The target, a rubrerythrin diiron-binding domain-containing protein from Oceanispirochaeta: MDIFEFSIQMEHDAEELYRTLASKTQQPGIKKIFTMLADDEVKHAKAVEVLQKKQDPSAEKGSMEEVQTIFASIKNEVVDDILSKDLLSELRRARDIEKKGKEFYQEQFSKLDTEAGRKLFKSLSRQEEYHYMTVDNLIDLVERPQWWVENAEFTPMGDDYY

The starting design, a 79-residue minibinder: SKAKEIAKEIIKLAEKLVEEGKYTNFEILKALKEVLKENSDLSKEEKEELAEALEEGMEEKDPQVQSNIQILIFLFLPQ

Computed backbone of the complex, before any changes:
């Protein structure tokens, strides 16, 4: 599996995580955030697929061992306690995945042979940072139940309130 | 429009608070929500226009600005 195939699989694994979080979330605003994050991962995977079609697959120079290790770390359920299925533990896992995704793209972009590839991976690193910050913000909100009470006009439905 | 002016105010405030570098994301989000509270008289259509203006205006901004604006939209504005 080359670096592009690992990148595409990593984006789809992140998509699956966010789809699962969206399906388990009763809060409409939070559900929409997870749906947006999942949709973004699909866009990221497609962007890499387009790049992959333009390059010679046999010319991949990335370390297969390093890429496989990063992929295994992202997919490794050992970090997740199987019995710990609450929202906070899943959000922390998502945050770690986004951090590792950002680092992966930052480390790999200079190893690509084309300027288009380097530009794409640099852009994807920035997108992963945005996702990291979004999930980190959600962790902060979820950890503050008092914030939800103090903002009584706030509704998870995102209806007629601000 | 009023909604577009409010969007500019919110984005400018978010950029300022991020640049100062001394606020948590929670404190930033709380400050942005206060701008919405000060404009509680917006119609549903104006709130939808505000959400669209915020989405457009946050593009290509610092990731911390983007994340706070995105959360503000999805938690406090109609979709």
């Amino acid at each position: 599996m080359d670096i592009f195939e690992f990148s595409i699989q990593m984006e789809h694994d992140a998509e699956e995580l966010y789809r699962t979080l969206a399906s388990k979330t009763q809060q409409p605003g939070i559900k929409k955030i997870f749906t947006m994050l999942a949709d973004d991962e699909v866009k990221h995977a497609k962007a890499v697929e387009v790049l992959q079609k333009k390059q010679d697959p046999s010319a991949e120079k990335g370390s297969m061992e390093e890429v496989q290790t990063i992929f295994a770390s992202i997919k490794n359920e050992v970090v997740d306690d199987i019995l710990s299925k609450d929202l906070l533990s899943e959000l922390r896992r998502a945050r770690d995945i986004e951090k590792k995704g950002k680092e992966f793209y930052q480390e790999q972009f200079s190893k690509l042979d084309t300027e288009a590839g380097r530009k794409l991976f640099k852009s994807l690193s920035r997108q992963e940072e945005y996702h990291y910050m979004t999930v980190d913000n959600l962790i902060d909100l979820v950890e503050r139940p008092q914030w939800w009470v103090e903002n009584a006009e706030f509704t998870p439905m995102g209806d007629d309130y601000y | 429009s009023k909604a577009k002016e409010i969007a500019k105010e919110i984005i400018k405030l978010a950029e300022k608070l991020v640049e100062e570098g001394k606020y948590t994301n929670f404190e930033i989000l709380k400050a942005l929500k206060e701008v919405l509270k000060e404009n509680s008289d917006l119609s549903k259509e104006e709130k939808e226009e505000l959400a669209e203006a915020l989405e457009e205006g946050m593009e290509e901004k610092d990731p911390q600005v983007q994340s706070n604006i995105q959360i503000l939209i999805f938690l406090f504005l109609p979709q």

The site ran along the target's helices, from a largely nonpolar patch at Ile33 and Met36, past Tyr130, Met133 and Asn137, to Leu141 and Trp147. The binder covered it mainly with helices 2 and 4. All structures and binding effects here were model predictions, which experiments might not bear out. Each candidate was compared with the parent sequence, the best design up to that point.

Phe74 to Tyr, in binder helix 4, was predicted to be binding-neutral. The ring still rested on target Lys32 and Ile33 but left Met36. The added hydroxyl appeared to be tolerated without helping, and the parent sequence stayed.

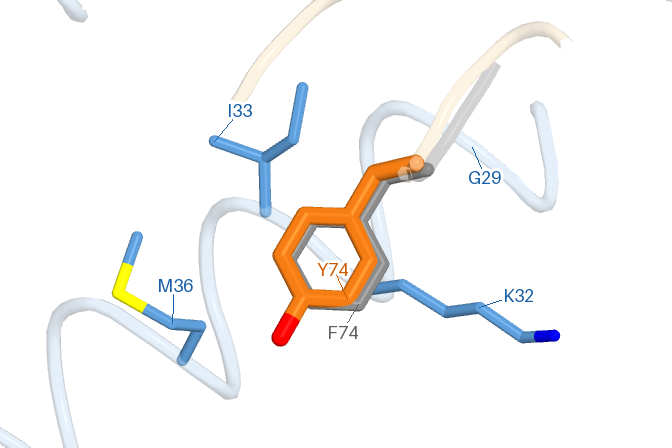
Phe74 to Tyr near target Lys32, Ile33 and Met36, with the old side chain gray, the new one orange and target residues blue. In every panel, a dashed line is a polar contact in that particular model; some don't hold up in repeat predictions, and the text doesn't count them.

Gln66 to Val and Ile71 to Leu in helix 4, with Pro78 to Thr in the tail, gave a weaker predicted binder than the parent sequence. Gln66 had lain against target Tyr130, and Ile71 against Thr134 and Asn137. The candidate could not be placed reliably, so its contacts offered no explanation, and it was dropped.

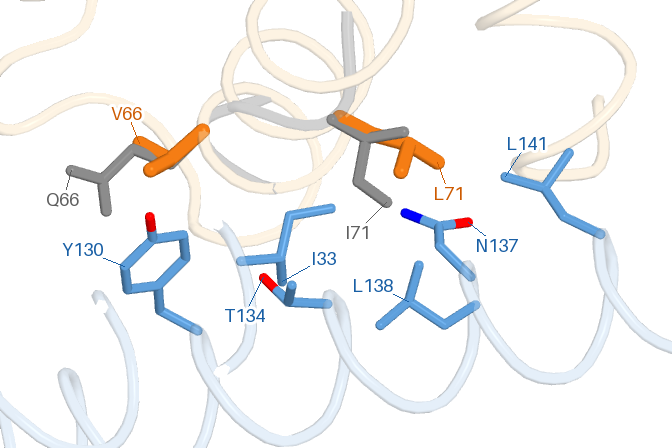
Gln66 to Val and Ile71 to Leu, overlaid on the parent's pose near target Tyr130, Thr134 and Asn137.

After Asn39 to Ile, Ser40 to Val and Phe76 to Trp, predicted affinity was maintained. The first two sat in a binder loop with no lasting target contact, while Phe76 had met target Trp147 and Phe154. An uncertain pose left the larger ring's fit in doubt, and none of the edits was kept.

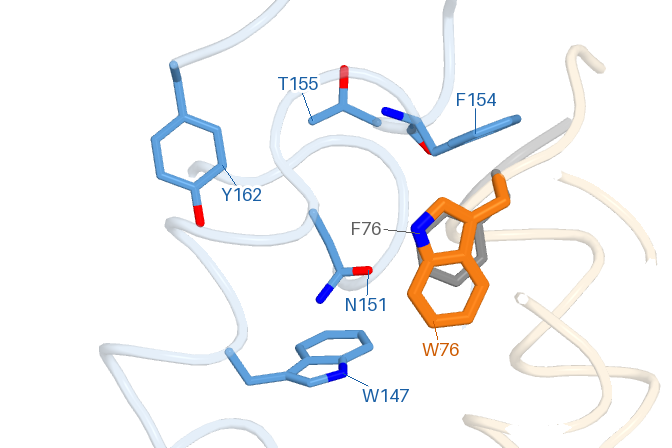
Phe76 to Trp near target Trp147, Asn151 and Phe154.

Lys37 to Arg, in helix 2, brought essentially no change in predicted binding. Lysine had grazed target Tyr162, and arginine grazed Phe154. Exchanging positive side chains at the rim seemed to matter little, so lysine stayed.

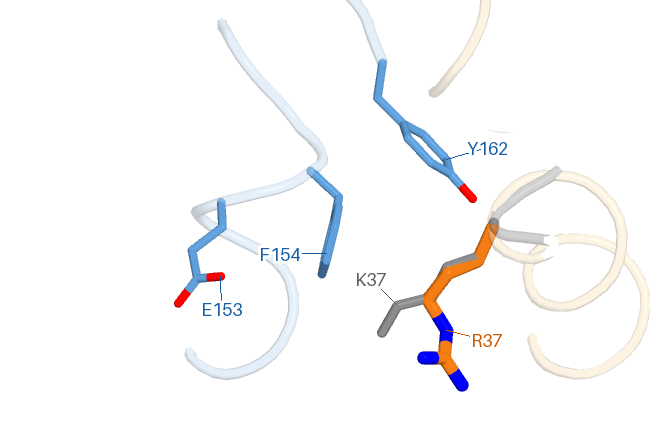
Lys37 to Arg near target Glu153, Phe154 and Tyr162.

With Ile71 to Leu alone, modelled binding was on par with the parent sequence. Leucine kept target Thr134 and Asn137 and reached Ile33, while binder Glu60 lost a backbone hydrogen bond to target Arg126. The edit was not retained, but its neutrality suggested that the earlier loss involved Gln66 to Val, Pro78 to Thr or the combination.

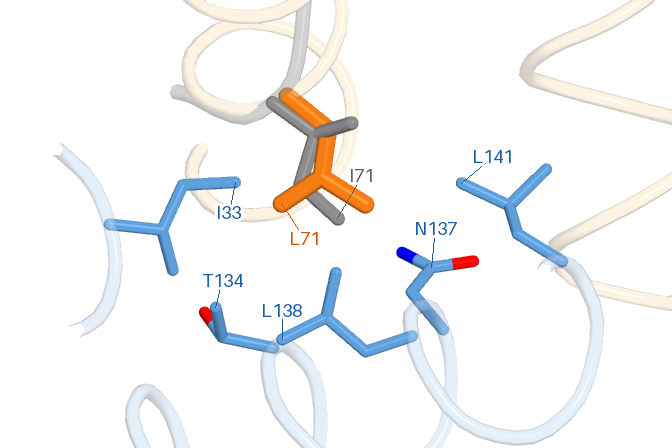
Ile71 to Leu near target Ile33, Thr134 and Asn137.

Lys30 to Glu, in helix 2, raised predicted binding greatly. Lysine had made no stable target contact, whereas glutamate formed a hydrogen bond with target Trp147, and binder Leu75 also settled against that tryptophan. A carboxylate can accept a hydrogen bond from an indole NH, which lysine's ammonium cannot, and this plausibly helped anchor the helix. This candidate became the parent sequence.

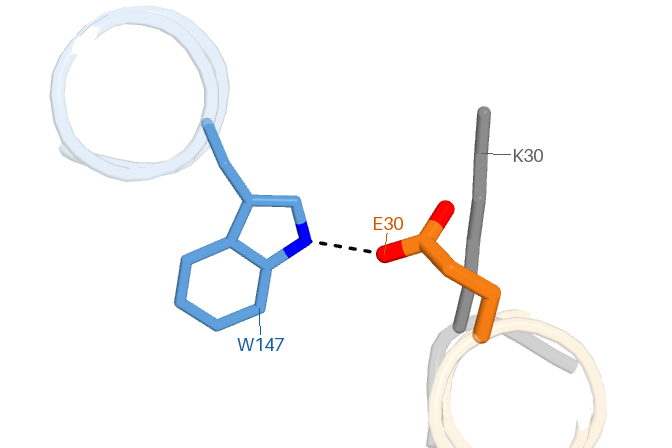
Lys30 to Glu beside target Trp147.

Lys47 to Arg in helix 3, with Ser67 to Gly in helix 4, was a predicted loss for binding. Ser67 had nestled against target Tyr130, Met133 and Thr134 and hydrogen-bonded to Asn137. Glycine only brushed them, and Arg47 added just a glancing contact with target Tyr161. Neither edit could be blamed individually, and the pair was discarded.

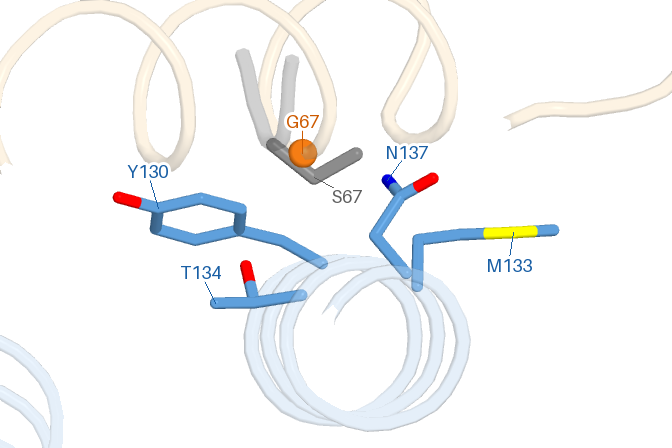
Ser67 to Gly near target Tyr130, Met133, Thr134 and Asn137.

Between the parent sequence and a candidate carrying Lys61 to Met, Ser67 to Val and Phe76 to Ile, the predictions favored the parent by far. Lys61, in a loop, had made a backbone hydrogen bond to target Arg126. A branched valine might have crowded the target helix at Tyr130, and isoleucine removed the ring facing target Trp147 and Phe154. Without a dependable pose, both explanations remained guesses.

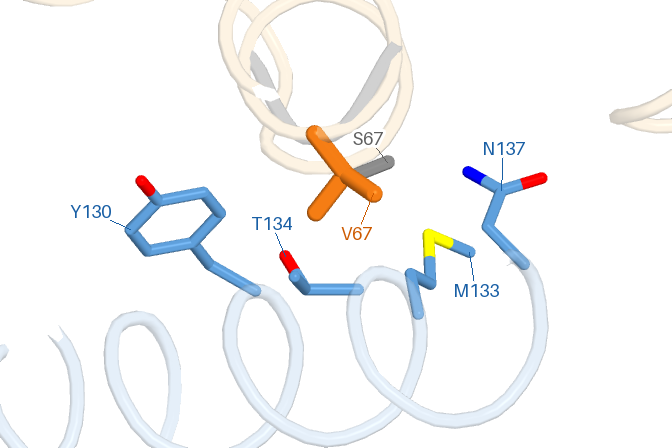
Ser67 to Val, overlaid on the parent's pose near target Tyr130, Met133, Thr134 and Asn137.

Following Phe26 to Lys and Glu34 to Lys, both in helix 2, predicted affinity decreased sharply. Phe26 had packed against target Leu141, Arg144 and Trp147, while Glu34 had no steady partner. Replacing a ring with a positive charge beside an arginine was the likelier cause, though the edits came together and the pose was unresolved. Both were rejected.

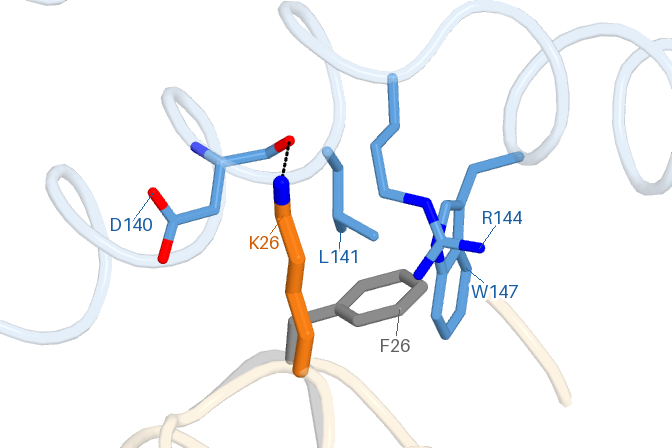
Phe26 to Lys near target Asp140, Leu141, Arg144 and Trp147.

Ser67 to Gly, Ile71 to Val and Leu75 to Ile, all in helix 4, made a better predicted binder. Glycine again gave up serine's hydrogen bond, valine kept target Thr134 and Asn137, and Ile75 added target Ile33 to its contacts with Gly29, Trp147 and Trp148. Binder Asn25 also gained a hydrogen bond to target Asp136. Smaller side chains may have let the helices seat differently, so glycine's value perhaps depended on its neighbors. All three edits were carried forward.

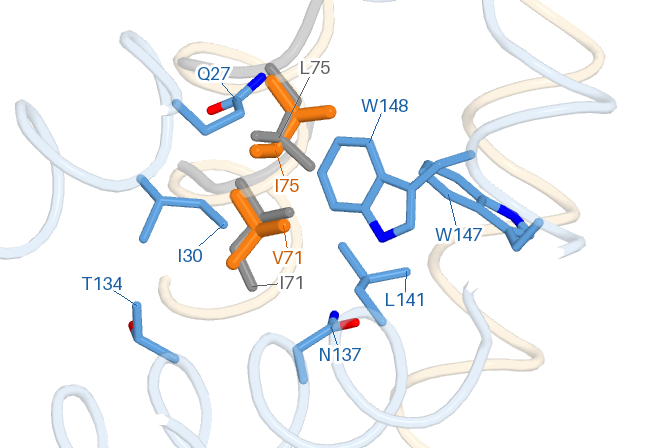
Ile71 to Val and Leu75 to Ile among target Ile30, Thr134, Asn137, Trp147 and Trp148.

With Gln70 to Thr, in helix 4, modelled binding was stronger than that of the parent sequence. Threonine preserved the hydrogen bond to target Tyr130 and packed against Thr134 instead of Met36. Binder Val71 and Ile75 reached target Leu138, and Ile75 also met Ile30, although binder Phe26 lost contacts. The shorter polar side chain probably let helix 4 settle into the nonpolar patch. The edit was kept.

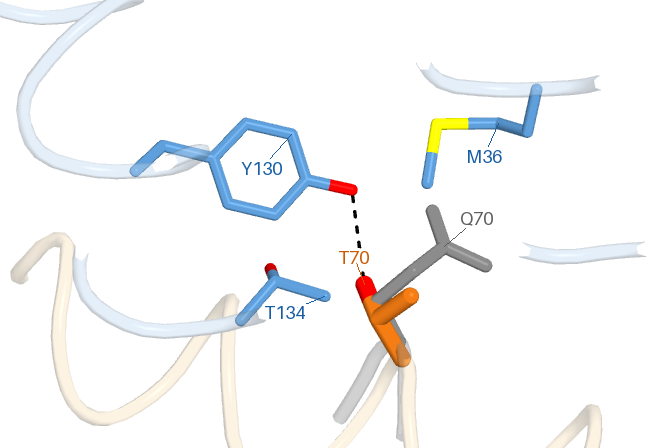
Gln70 to Thr near target Met36, Tyr130 and Thr134.

Pro63 to Phe, at the start of helix 4, lowered predicted binding severely. The ring retained proline's contacts with target Arg126, Glu129 and Tyr130 and added Met133, but binder Ile75 lost target Ile30 and Leu138. Extra bulk may have levered the helix away, or proline's rigidity may have been missed. Proline stayed.

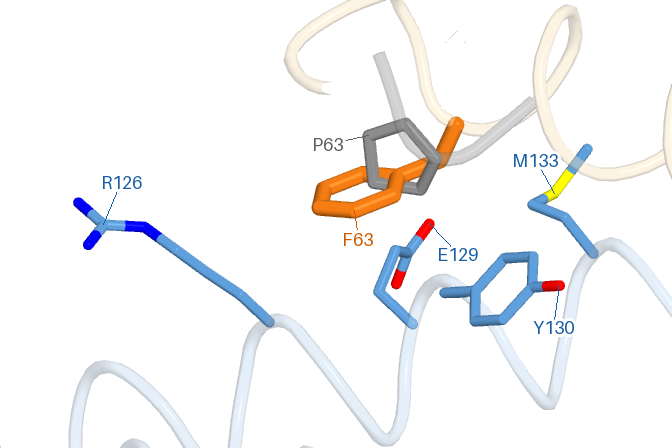
Pro63 to Phe near target Arg126, Glu129, Tyr130 and Met133.

Glu60 to Trp, Asp62 to Glu and Ile75 to Glu were a large predicted loss for binding. The two loop positions lost their light touch on target Arg126. The pose shifted, and position 75 left its nonpolar pocket to graze target Met64 and Glu65. The cost of burying a charge was a plausible cause, though it was not isolated. The candidate was dropped.

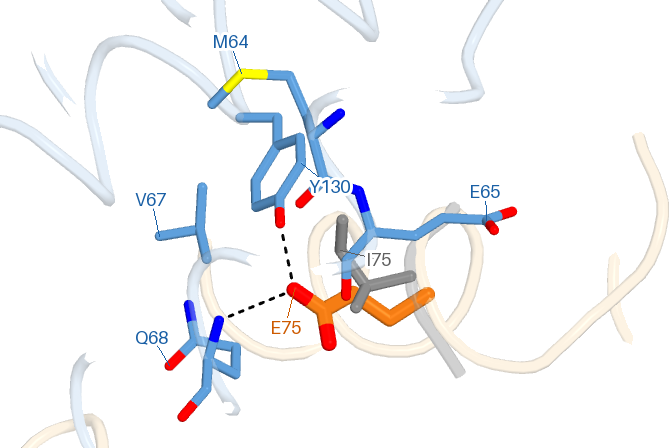
Ile75 to Glu near target Met64 and Glu65, with the old binder overlaid on the new pose.

Between the parent sequence and a candidate with Lys33 to Val and Lys47 to Arg, the better predicted binder was the candidate. Binder Lys33, in helix 2, had initially paired with target Asn151 and Glu153, but by now neither lysine had a steady partner. Val33 packed against target Trp147 and Asn151, and Arg47 against Phe154. Valine's nonpolar surface and arginine's flat guanidinium both suit aromatic neighbors, so either could have helped. Both were kept.

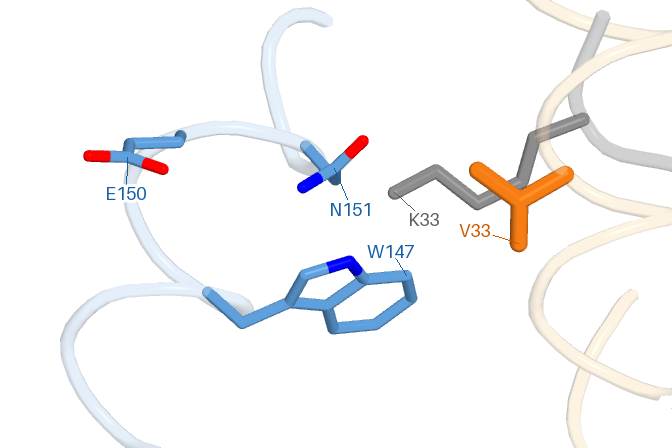
Lys33 to Val near target Trp147, Glu150 and Asn151.

After Gly67 to Ala and Ile75 to Phe, predicted affinity fell steeply. Alanine pressed against target Tyr130, Met133 and Thr134, while phenylalanine reached Gln27 and Met157 but lost Trp148. Binder Leu36 and Arg47 both lost target Phe154. Added bulk at either position may have disturbed the fit despite the new contacts, and the parent sequence stayed.

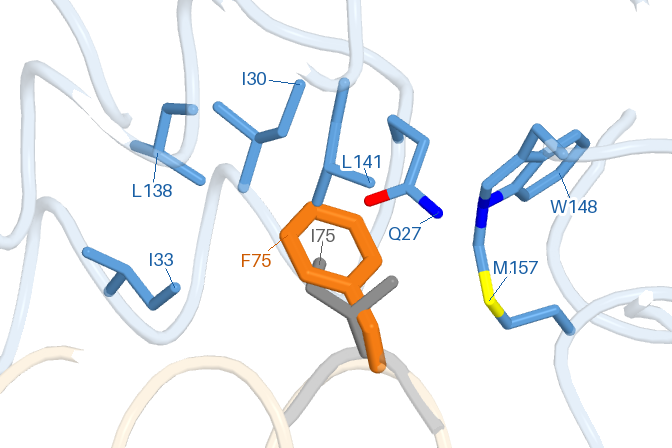
Ile75 to Phe among target Gln27, Ile30, Ile33, Leu138, Trp148 and Met157.

The best design overall combined Lys30 to Glu, Lys33 to Val, Lys47 to Arg, Ser67 to Gly, Gln70 to Thr, Ile71 to Val and Leu75 to Ile. It had a confidently modelled interface and was predicted to bind far better than the start.

Its sequence: SKAKEIAKEIIKLAEKLVEEGKYTNFEILEALVEVLKENSDLSKEEREELAEALEEGMEEKDPQVQGNITVLIFIFLPQ

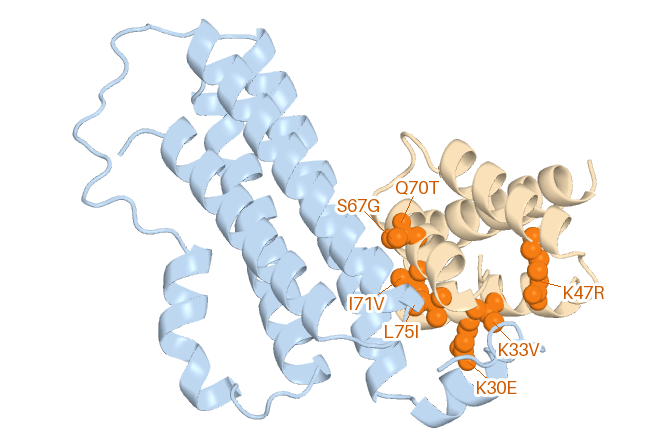
The final complex, with the target pale blue, the binder pale orange and side chains that differ from the start as orange spheres.

The predictions favored a binder that surrounded target Trp147, with glutamate at binder position 30, aromatic rings at 26 and 76, and valine at 33, supported by Arg47 against target Phe154. Along helix 4 they favored compact side chains: proline at 63, a short hydrogen-bonding threonine at 70 for target Tyr130, and the combination of Gly67, Val71 and Ile75, with the isoleucine filling the pocket at target Ile30, Ile33 and Leu138. They argued against a bulky ring at 63 and, less certainly because those edits came in groups, against charge at 26 or 75 and added bulk at 67 or 75.